The target is a GLPGLI family protein from Bacteroidales.

Target sequence: MQRDTVRRMATETDSMILRIGASASQFFSRHTFYYDSLWNDPDGRATAEALTLETFRTRDHSKEPRVGTTYDYLYKNYPAGRVTTTNEQFHVACRYDEATPSISWVMADSIRTILGHPCRMATADFRGRHWTAWFATDIPVSDGPWKLGGLPGLILEAYDRGDDYRYTAVRIVESGLDPVTFYCFDGKPFFDTDRRTFLRSQRAFLSGQGNVYDIELIRAIVQSGRRKTYMQREAHRLLFDPLERDY

Starting nanobody, numbered sequentially rather than by an antibody scheme: EVQLQASGGGFVQPGGSLRLSCAASGYTISYFDMGWFRQAPGKEREFVSAIDNGVGGYTYYADSVKGRFTISRDNSKNTVYLQMNSLRAEDTATYYCAPAMGRFYLRSVESYDYWGQGTQVTVSS

Predicted structure:
Amino acid sequence: MQRDTVRRMATETDSMILRIGASASQFFSRHTFYYDSLWNDPDGRATAEALTLETFRTRDHSKEPRVGTTYDYLYKNYPAGRVTTTNEQFHVACRYDEATPSISWVMADSIRTILGHPCRMATADFRGRHWTAWFATDIPVSDGPWKLGGLPGLILEAYDRGDDYRYTAVRIVESGLDPVTFYCFDGKPFFDTDRRTFLRSQRAFLSGQGNVYDIELIRAIVQSGRRKTYMQREAHRLLFDPLERDY
Amino acid sequence: EVQLQASGGGFVQPGGSLRLSCAASGYTISYFDMGWFRQAPGKEREFVSAIDNGVGGYTYYADSVKGRFTISRDNSKNTVYLQMNSLRAEDTATYYCAPAMGRFYLRSVESYDYWGQGTQVTVSS
């Protein structure tokens, strides 16, 4: 089962894919997947370079390959009982896993139809945000966008109280699907880390502090100042109220 | 402490060969694409060659060195190599290695953030 999902964050909209297999599921940006596929293949890299040079000549950035709203690839119940996240932001392919979150949902009586399915409302505090989720009572799949799940049905819509993040299912496809696939672009090695370390490093980079991953070369580059202005500009462009706040 | 030490330069006659080495310490090169650049006195640093960090080990060369130079990496020794054959006077320069940051244009000096000490290559009859 694949759920095509629109993710809205404060300044951007993205096209997300939730792919549900027999034992595991995956959640990622369609745009980030295209970006990673292109840049991690020699023919694709040559194409991306040519498009980038053309944008300088024409001043038309509409064809430039761009990452989506996140670099994250989530793999739920992979391995069993765990959620694995990969992220290639900031020049290193990072990987971490965590125990499947136990989200304490409070059920409500509210009913709503989404994509022709009767959905029930539930709320929870999770990772520093107050979430509202609408799950399809007729789809007995305990899954959802991002790290949300653990309801007795498929989450078709979820948003936080401030409406800073919103996930809306726009299509459900049940046949002719690709299998759940762990993506490893060009077989590149992952730097293994943990959730808290990764999120703190990401926050430091995005806030322009320059102290990023626990990787000696990245620390040395930031401390040397050789790319300080570029990294500060990229950090400001990407900086926003982060999805997870409990780190 | 992060260090990049290029070595293997020297004096060579036209048509000769040299093998440059770039030993990295203080970080693991397997996580990064790596490149060689060169700079003659009074000139800007120019792209020579690059090798990515994927299992395919894809390589990139400036047109001026294609067919004569071969880049390689040995992750177990944390070292990148540049085999230079059929050397010409115009290859005379200080050669530098550097890690590339990210998936940007590998032929551009702006994709490389940290430069080690170079090694001098002089091709003269």

All structures here are computer models, and every effect on binding is predicted from them, not measured.

## Mutant 1

Q: What does R103Y, in the nanobody's CDR3, do?

A: The mutant is a poorer predicted binder than the starting design, which remains the current lead. A flexible, positive side chain becomes a neutral aromatic one, but neither design has a reliable placement on the target, so contacts cannot explain the loss.

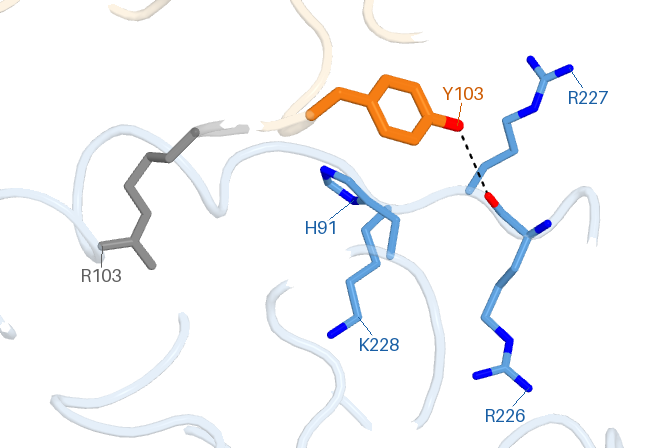
R103Y near target His91, Arg226 and Arg227, with the old binder overlaid on the new pose, the old side chain gray, the new one orange and target residues blue. Only one of the repeated predictions is pictured each time, with dashes for its possible hydrogen bonds; the discussion ignores those that don't recur across predictions.

## Mutant 2

Q: How does the nanobody fare with Y27E in CDR1, D52P in CDR2 and P99S in CDR3?

A: It is a poorer predicted binder, and all three are dropped. Moving a proline from one loop to another could change both loops' shapes, but the binding position is uncertain before and after, and no single substitution can be blamed.

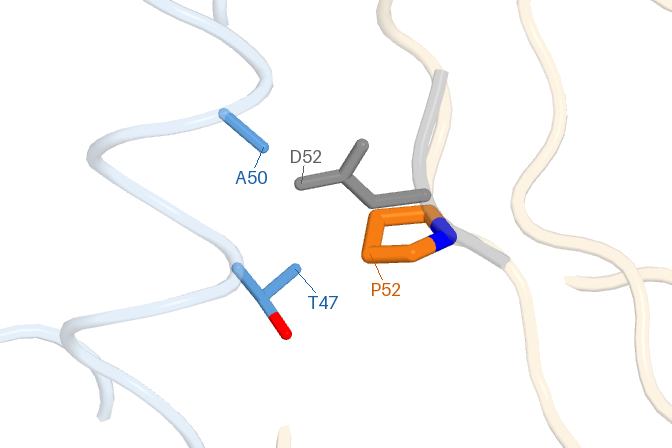
D52P near target Thr47 and Ala50, with the old binder overlaid on the new pose.

## Mutant 3

Q: What about Y27P in CDR1, with Y105H and D113Y in CDR3?

A: This combination is a poorer predicted binder than the current lead and is set aside. It stiffens CDR1, shrinks one CDR3 ring and replaces an acid with another ring. No dependable interface emerges to show which change matters.

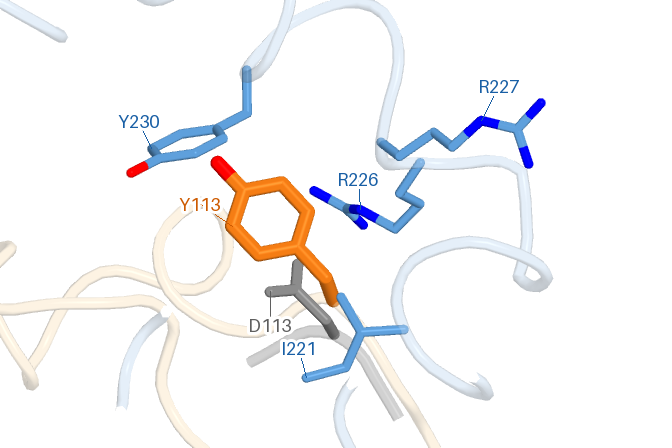
D113Y with target Ile221, Arg226, Arg227 and Tyr230.

## Mutant 4

Q: What follows from F104I in CDR3?

A: The mutant is a comparable predicted binder, so Phe104 stays. A branched hydrophobic side chain replaces an aromatic one, but with neither version docked convincingly, the tie says little about what this position needs.

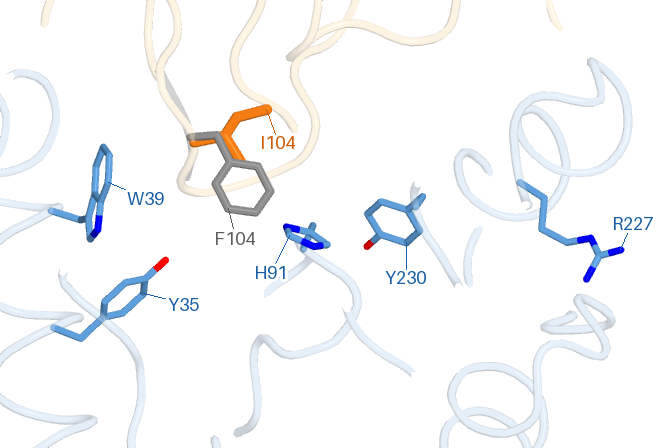
F104I with target Tyr35, Trp39, His91 and Tyr230.

## Mutant 5

Q: What is the effect of D113G in CDR3?

A: The result is a poorer predicted binder, and the starting design is still the current lead. Glycine removes a negative charge and frees the backbone. Either could matter, but the models give no trustworthy contacts to judge by.

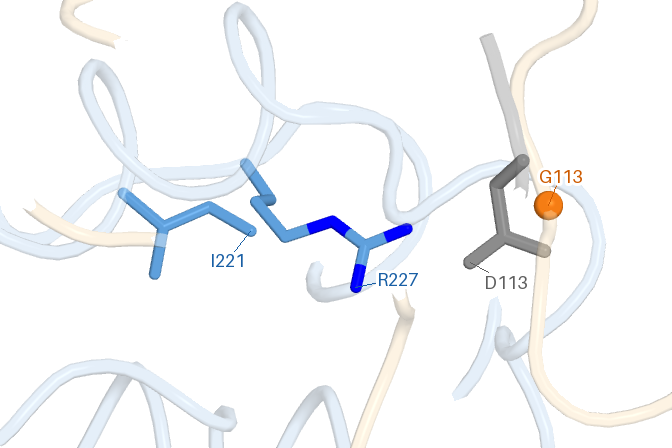
D113G with target Ile221 and Arg227.

## Mutant 6

Q: What happens with Y105F and Y114W, both in CDR3?

A: The mutant is a better predicted binder and becomes the current lead. For the first time, the nanobody takes up a well-defined position. Its Phe105 lies against the target's Glu49, Thr52 and Leu53, while its Trp114 rests on Leu217 and Ala220 of a target helix.

Both substitutions remove a tyrosine hydroxyl, and tryptophan offers a broader ring, which plausibly suits that nonpolar helix face. Because they arrive together, neither earns the credit alone.

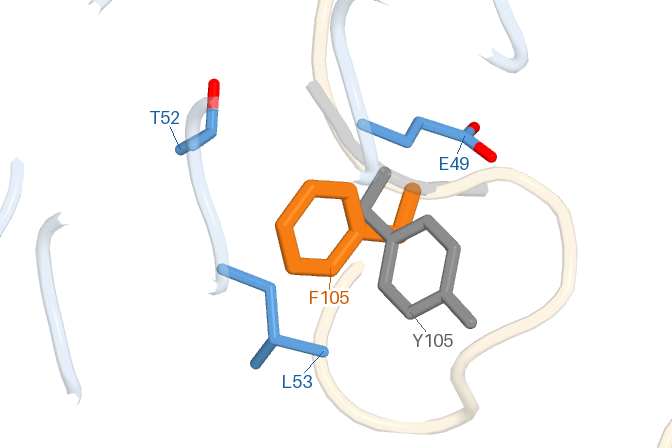
Y105F with target Glu49, Thr52 and Leu53.

## Mutant 7

Q: How do F104G, L106F and W114Y, all in CDR3, compare with the current lead?

A: They make a poorer predicted binder and are discarded. In the current lead, Phe104 touches the target's Tyr230, and Trp114 covers its Leu217 and Ala220. The nanobody's Leu106 leans on target Arg45 and hydrogen-bonds through its backbone to target Glu49.

The mutant has no settled placement. Removing one ring and shrinking another may cost packing, though the bulkier residue at 106 could also be responsible.

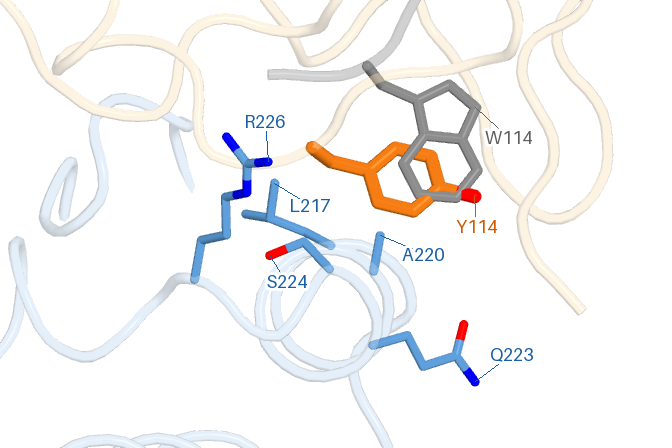
W114Y with target Leu217, Ala220, Ser224 and Arg226.

## Mutant 8

Q: What comes of D52K in CDR2 together with D113V in CDR3?

A: The mutant is a far poorer predicted binder, and neither substitution is kept. The nanobody's Asp52 sits near the target's Asp186, a pairing of like charges that lysine might be expected to relieve. Its Asp113 forms a salt bridge with target Arg227, packs against that residue and Ile221, and makes a backbone hydrogen bond to Arg226.

After the change, the docking becomes unreliable. The lost salt bridge or a poorly fitting lysine could contribute, but this mutant cannot separate them.

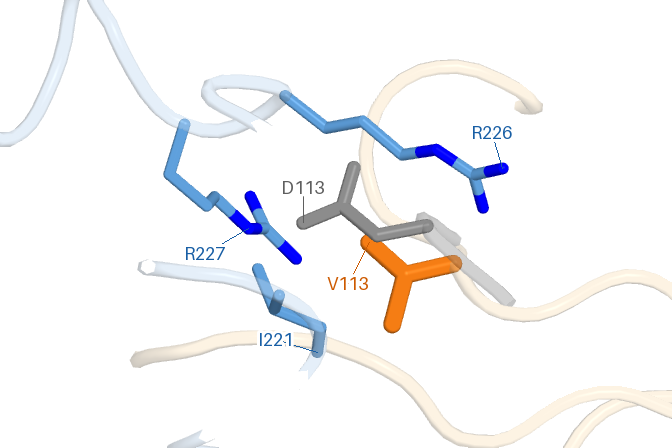
D113V near target Ile221, Arg226 and Arg227, with the mutant overlaid on the earlier design's pose.

## Mutant 9

Q: What does D52Y in CDR2 do to the current lead?

A: It yields a poorer predicted binder, so Asp52 stays. Tyrosine removes the negative charge near the target's Asp186, yet the model no longer places the nanobody with any certainty. Relieving that repulsion is apparently not enough in this sequence, and the contacts do not say why.

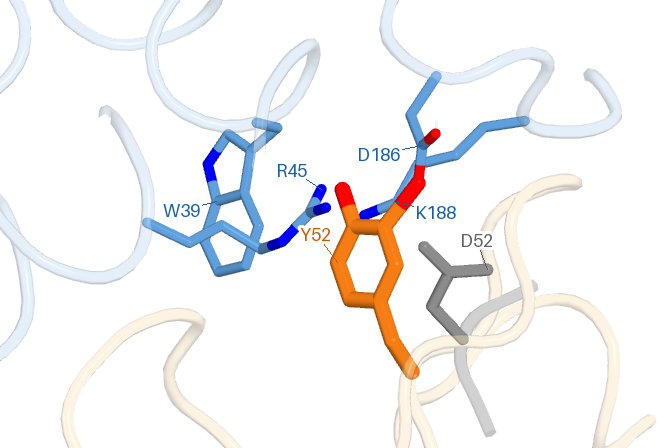
D52Y with target Trp39, Arg45, Asp186 and Lys188.

## Mutant 10

Q: How does G56N in CDR2 fare alongside G102L and L106Q in CDR3?

A: The mutant is about as good a predicted binder as the current lead, which is retained. The new Asn56 hydrogen-bonds to the target's Asp186, as the backbone of Gly56 did. Leu102 loses glycine's backbone hydrogen bond to target His91, and Gln106 gives up leucine's contacts with target Arg45 and Glu49, neither finding a steady partner.

The nanobody also shifts. Its Phe32 reaches target Ile221 and its Tyr60 hydrogen-bonds to target Arg45, while its Val2 leaves target Glu216 and Leu217 and its Asp33 loses a salt bridge to Arg45. Gains and losses seem to cancel.

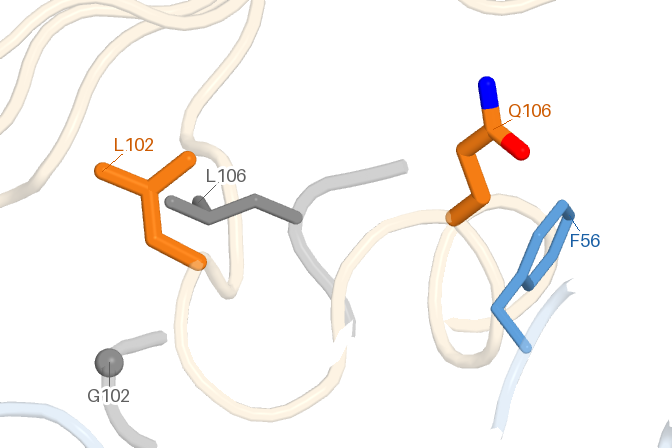
L106Q and G102L with target Phe56, the old binder overlaid on the new pose.

## Mutant 11

Q: What is the result of Y31F in CDR1, G54A in CDR2 and R103K in CDR3?

A: Together they give a far poorer predicted binder and are dropped. In the current lead, Tyr31 nestles against the target's Val92, Pro189 and Phe191, and Gly54 grazes its Asp186 and Lys188. The nanobody's Arg103 lies on target Tyr35 and Trp39 and forms salt bridges with Asp36 and Glu88, despite the positive Lys188 nearby.

The mutant lacks a credible binding position. Lysine keeps the charge but not arginine's flat, hydrogen-bonding tip, which may matter here. The missing hydroxyl at 31 and added methyl at 54 are also candidates.

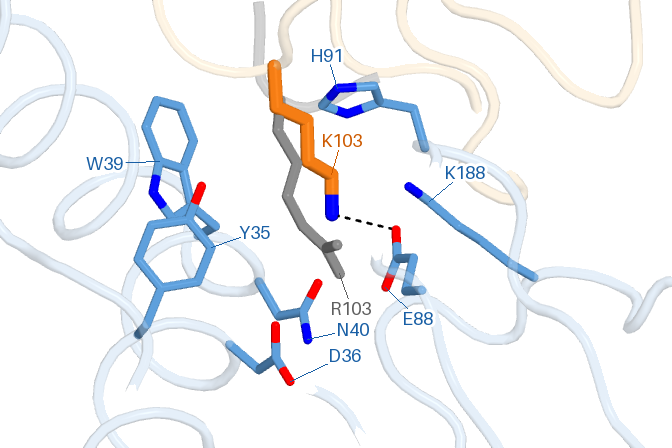
R103K with target Tyr35, Asp36, Trp39, Glu88 and Lys188.

## Mutant 12

Q: What happens when Y31T in CDR1 and Y58K in CDR2 accompany W114Y in CDR3?

A: This is a far poorer predicted binder, leaving the current lead in place. Each substitution alters a ring that meets the target: Tyr31 on target Val92, Pro189 and Phe191, Tyr58 on target Pro42 and Asp186, and Trp114 on target Leu217 and Ala220. No reliable interface remains. Reduced aromatic packing is a reasonable explanation, though its share at each position is unknown.

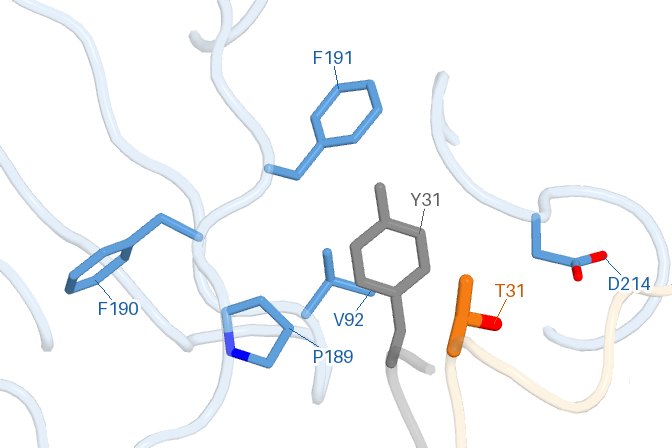
Y31T with target Val92, Pro189, Phe190 and Phe191.

## Mutant 13

Q: What does Y58H in CDR2 change?

A: The mutant is a similar predicted binder, and Tyr58 is kept. Histidine still rests on the target's Pro42 but loses tyrosine's contact with target Asp186. This suggests that a smaller ring suffices and that the lost contact contributes little.

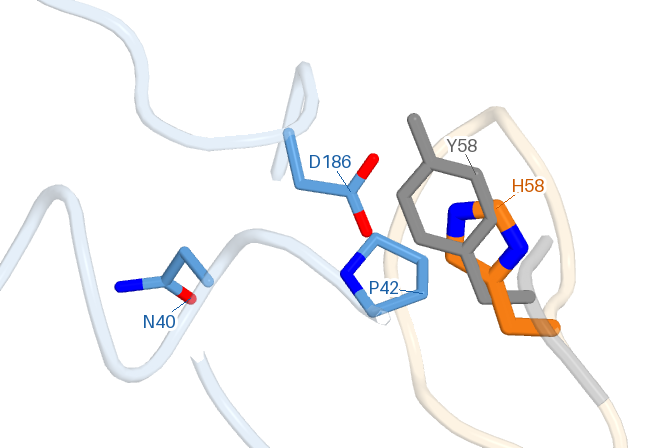
Y58H with target Asn40, Pro42 and Asp186.

## Mutant 14

Q: What is the effect of G56R in CDR2?

A: This mutant is a better predicted binder and takes over as the current lead. Gly56 offered only a backbone hydrogen bond to Asp186, in a target loop. Arginine packs against that residue and forms a salt bridge with it, while the nanobody's Asp113 slips off target Ile221. The positive charge probably helps, since neutral asparagine here brought no net gain, although it came with other substitutions.

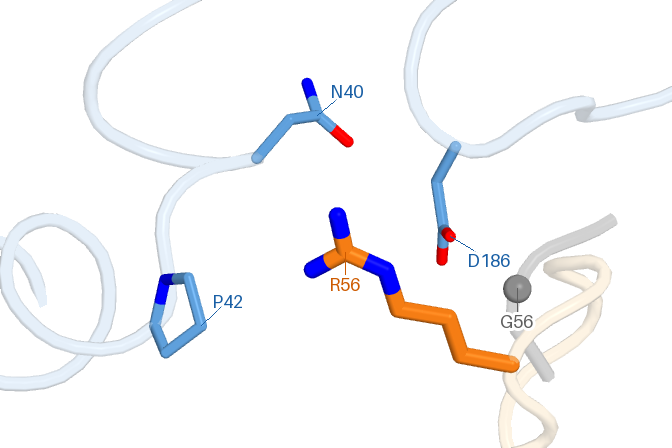
G56R with target Asn40, Pro42 and Asp186.

## Mutant 15

Q: What do F32W in CDR1 and F104R and D113V in CDR3 do together?

A: They produce a better predicted binder, and all three are carried forward. Trp32 keeps phenylalanine's contacts with the target's Val92 and Leu217 and extends to its Ile218. Phe104, lying on target Trp39 and Thr52 in the current lead, becomes an arginine that packs against Trp39 and Tyr35 and hydrogen-bonds to the latter. Val113 trades aspartate's salt bridge with target Arg227 for contact with target Ile221.

Elsewhere, the nanobody's Arg103 gains packing against target Asn40 and Lys188 but loses its salt bridge to Asp36, and its Met101 loses a backbone hydrogen bond to target His91. Fuller coverage of the hydrophobic helix face may explain the gain, but no substitution is isolated. D113V also appeared in mutant 8, so its effect probably depends on the accompanying changes.

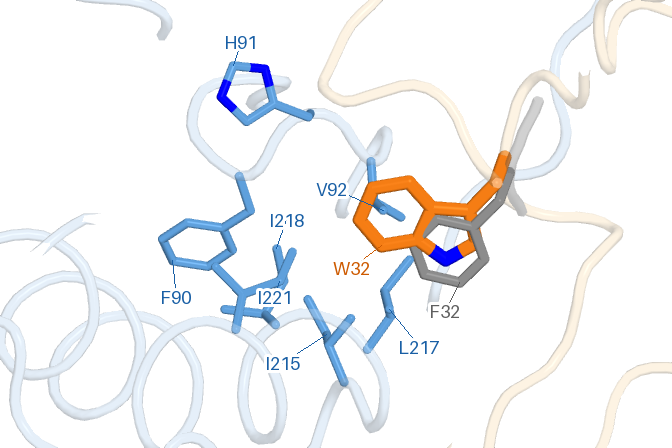
F32W with target Val92, Leu217, Ile218 and Ile221.

## Mutant 16

Q: What does D52Y in CDR2 do in this background?

A: The mutant is a better predicted binder and becomes the current lead. In place of an acid near the target's Asp186, Tyr52 hydrogen-bonds to target Arg45 and to the backbone of target Trp39. Meanwhile, the nanobody's Tyr27 leaves target Glu216, and its Phe105 leaves target Glu49 and Thr52.

The same substitution gave a poorer predicted binder in mutant 9. The intervening changes at 32, 56, 104 and 113 may hold the nanobody where tyrosine can reach these partners.

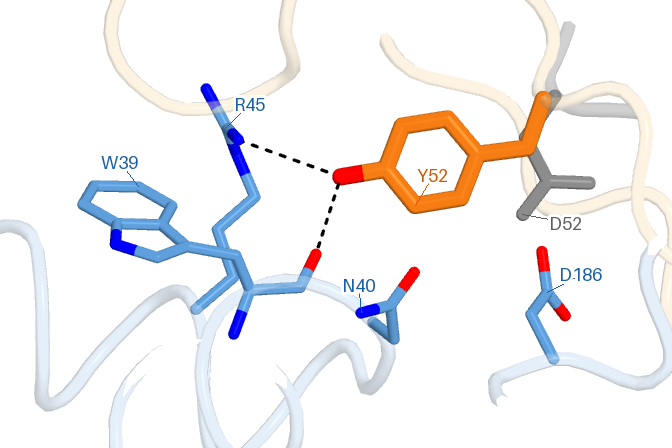
D52Y with target Trp39, Asn40, Arg45 and Asp186.

## Mutant 17

Q: What follows from F105Y, which restores the original CDR3 residue?

A: The mutant is a far poorer predicted binder, so Phe105 stays. Phenylalanine only brushes the target's Arg233, whereas tyrosine lies against its Glu49 and Thr52. The nanobody also gains contacts from Tyr27 to target Glu216, from Tyr52 to target Arg45, and from the Arg56 backbone to target Asp186.

However, its Arg103 loses a salt bridge to target Asp186, a backbone hydrogen bond to Arg45 and packing against Lys188. The added hydroxyl may reposition CDR3 at Arg103's expense, a cost the new contacts do not appear to repay.

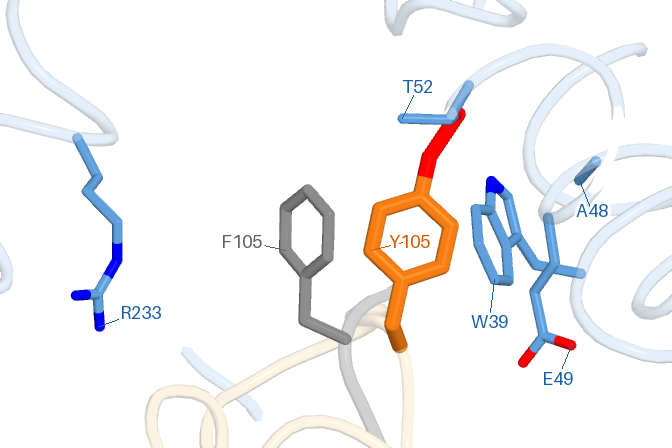
F105Y with target Trp39, Glu49, Thr52 and Arg233.

## The final design

Mutant 16 is the best overall, a far better predicted binder than the start, with a confidently modelled interface. It carries F32W, D52Y, G56R, F104R, Y105F, D113V and Y114W.

Final sequence: EVQLQASGGGFVQPGGSLRLSCAASGYTISYWDMGWFRQAPGKEREFVSAIYNGVRGYTYYADSVKGRFTISRDNSKNTVYLQMNSLRAEDTATYYCAPAMGRRFLRSVESYVWWGQGTQVTVSS

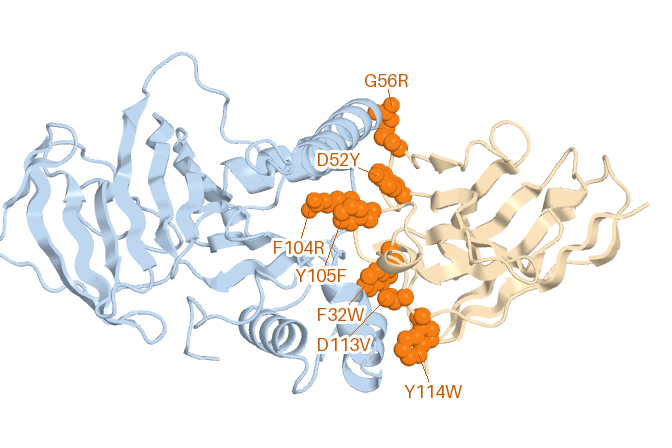
The whole final complex, with the target pale blue, the binder pale orange and side chains that differ from the start as orange spheres.

## What this target wants

The predictions favor hydrophobic coverage of the target helix bearing Leu217, Ile218, Ala220 and Ile221. The nanobody supplies large rings at Trp32 and Trp114, supported by Val2, Tyr27, Pro99, Met101 and Val113. Its Tyr31 covers target Val92 and the loop from Pro189 to Phe191, and a ring at 58, tyrosine or histidine, rests on target Pro42.

The polar surface favors arginines and hydrogen bonds. The nanobody's Arg103 pairs with target Asp186, its Arg104 with target Glu64 and its Arg107 with target Glu49, although each also has a positive target residue nearby. Arg56 improves predicted binding when introduced, but its salt bridge does not persist in the final model. Tyr52 bonds to target Trp39 and Arg45, yet helps only in the later background, and the Gly102 backbone bonds to target His91.

The predictions argue most directly against tyrosine in place of the nanobody's Phe105, even though that residue has little target contact. More tentatively, since these changes came in groups, they favor keeping Tyr31, Arg103 and Trp114 and avoiding lysine at 52 or 58.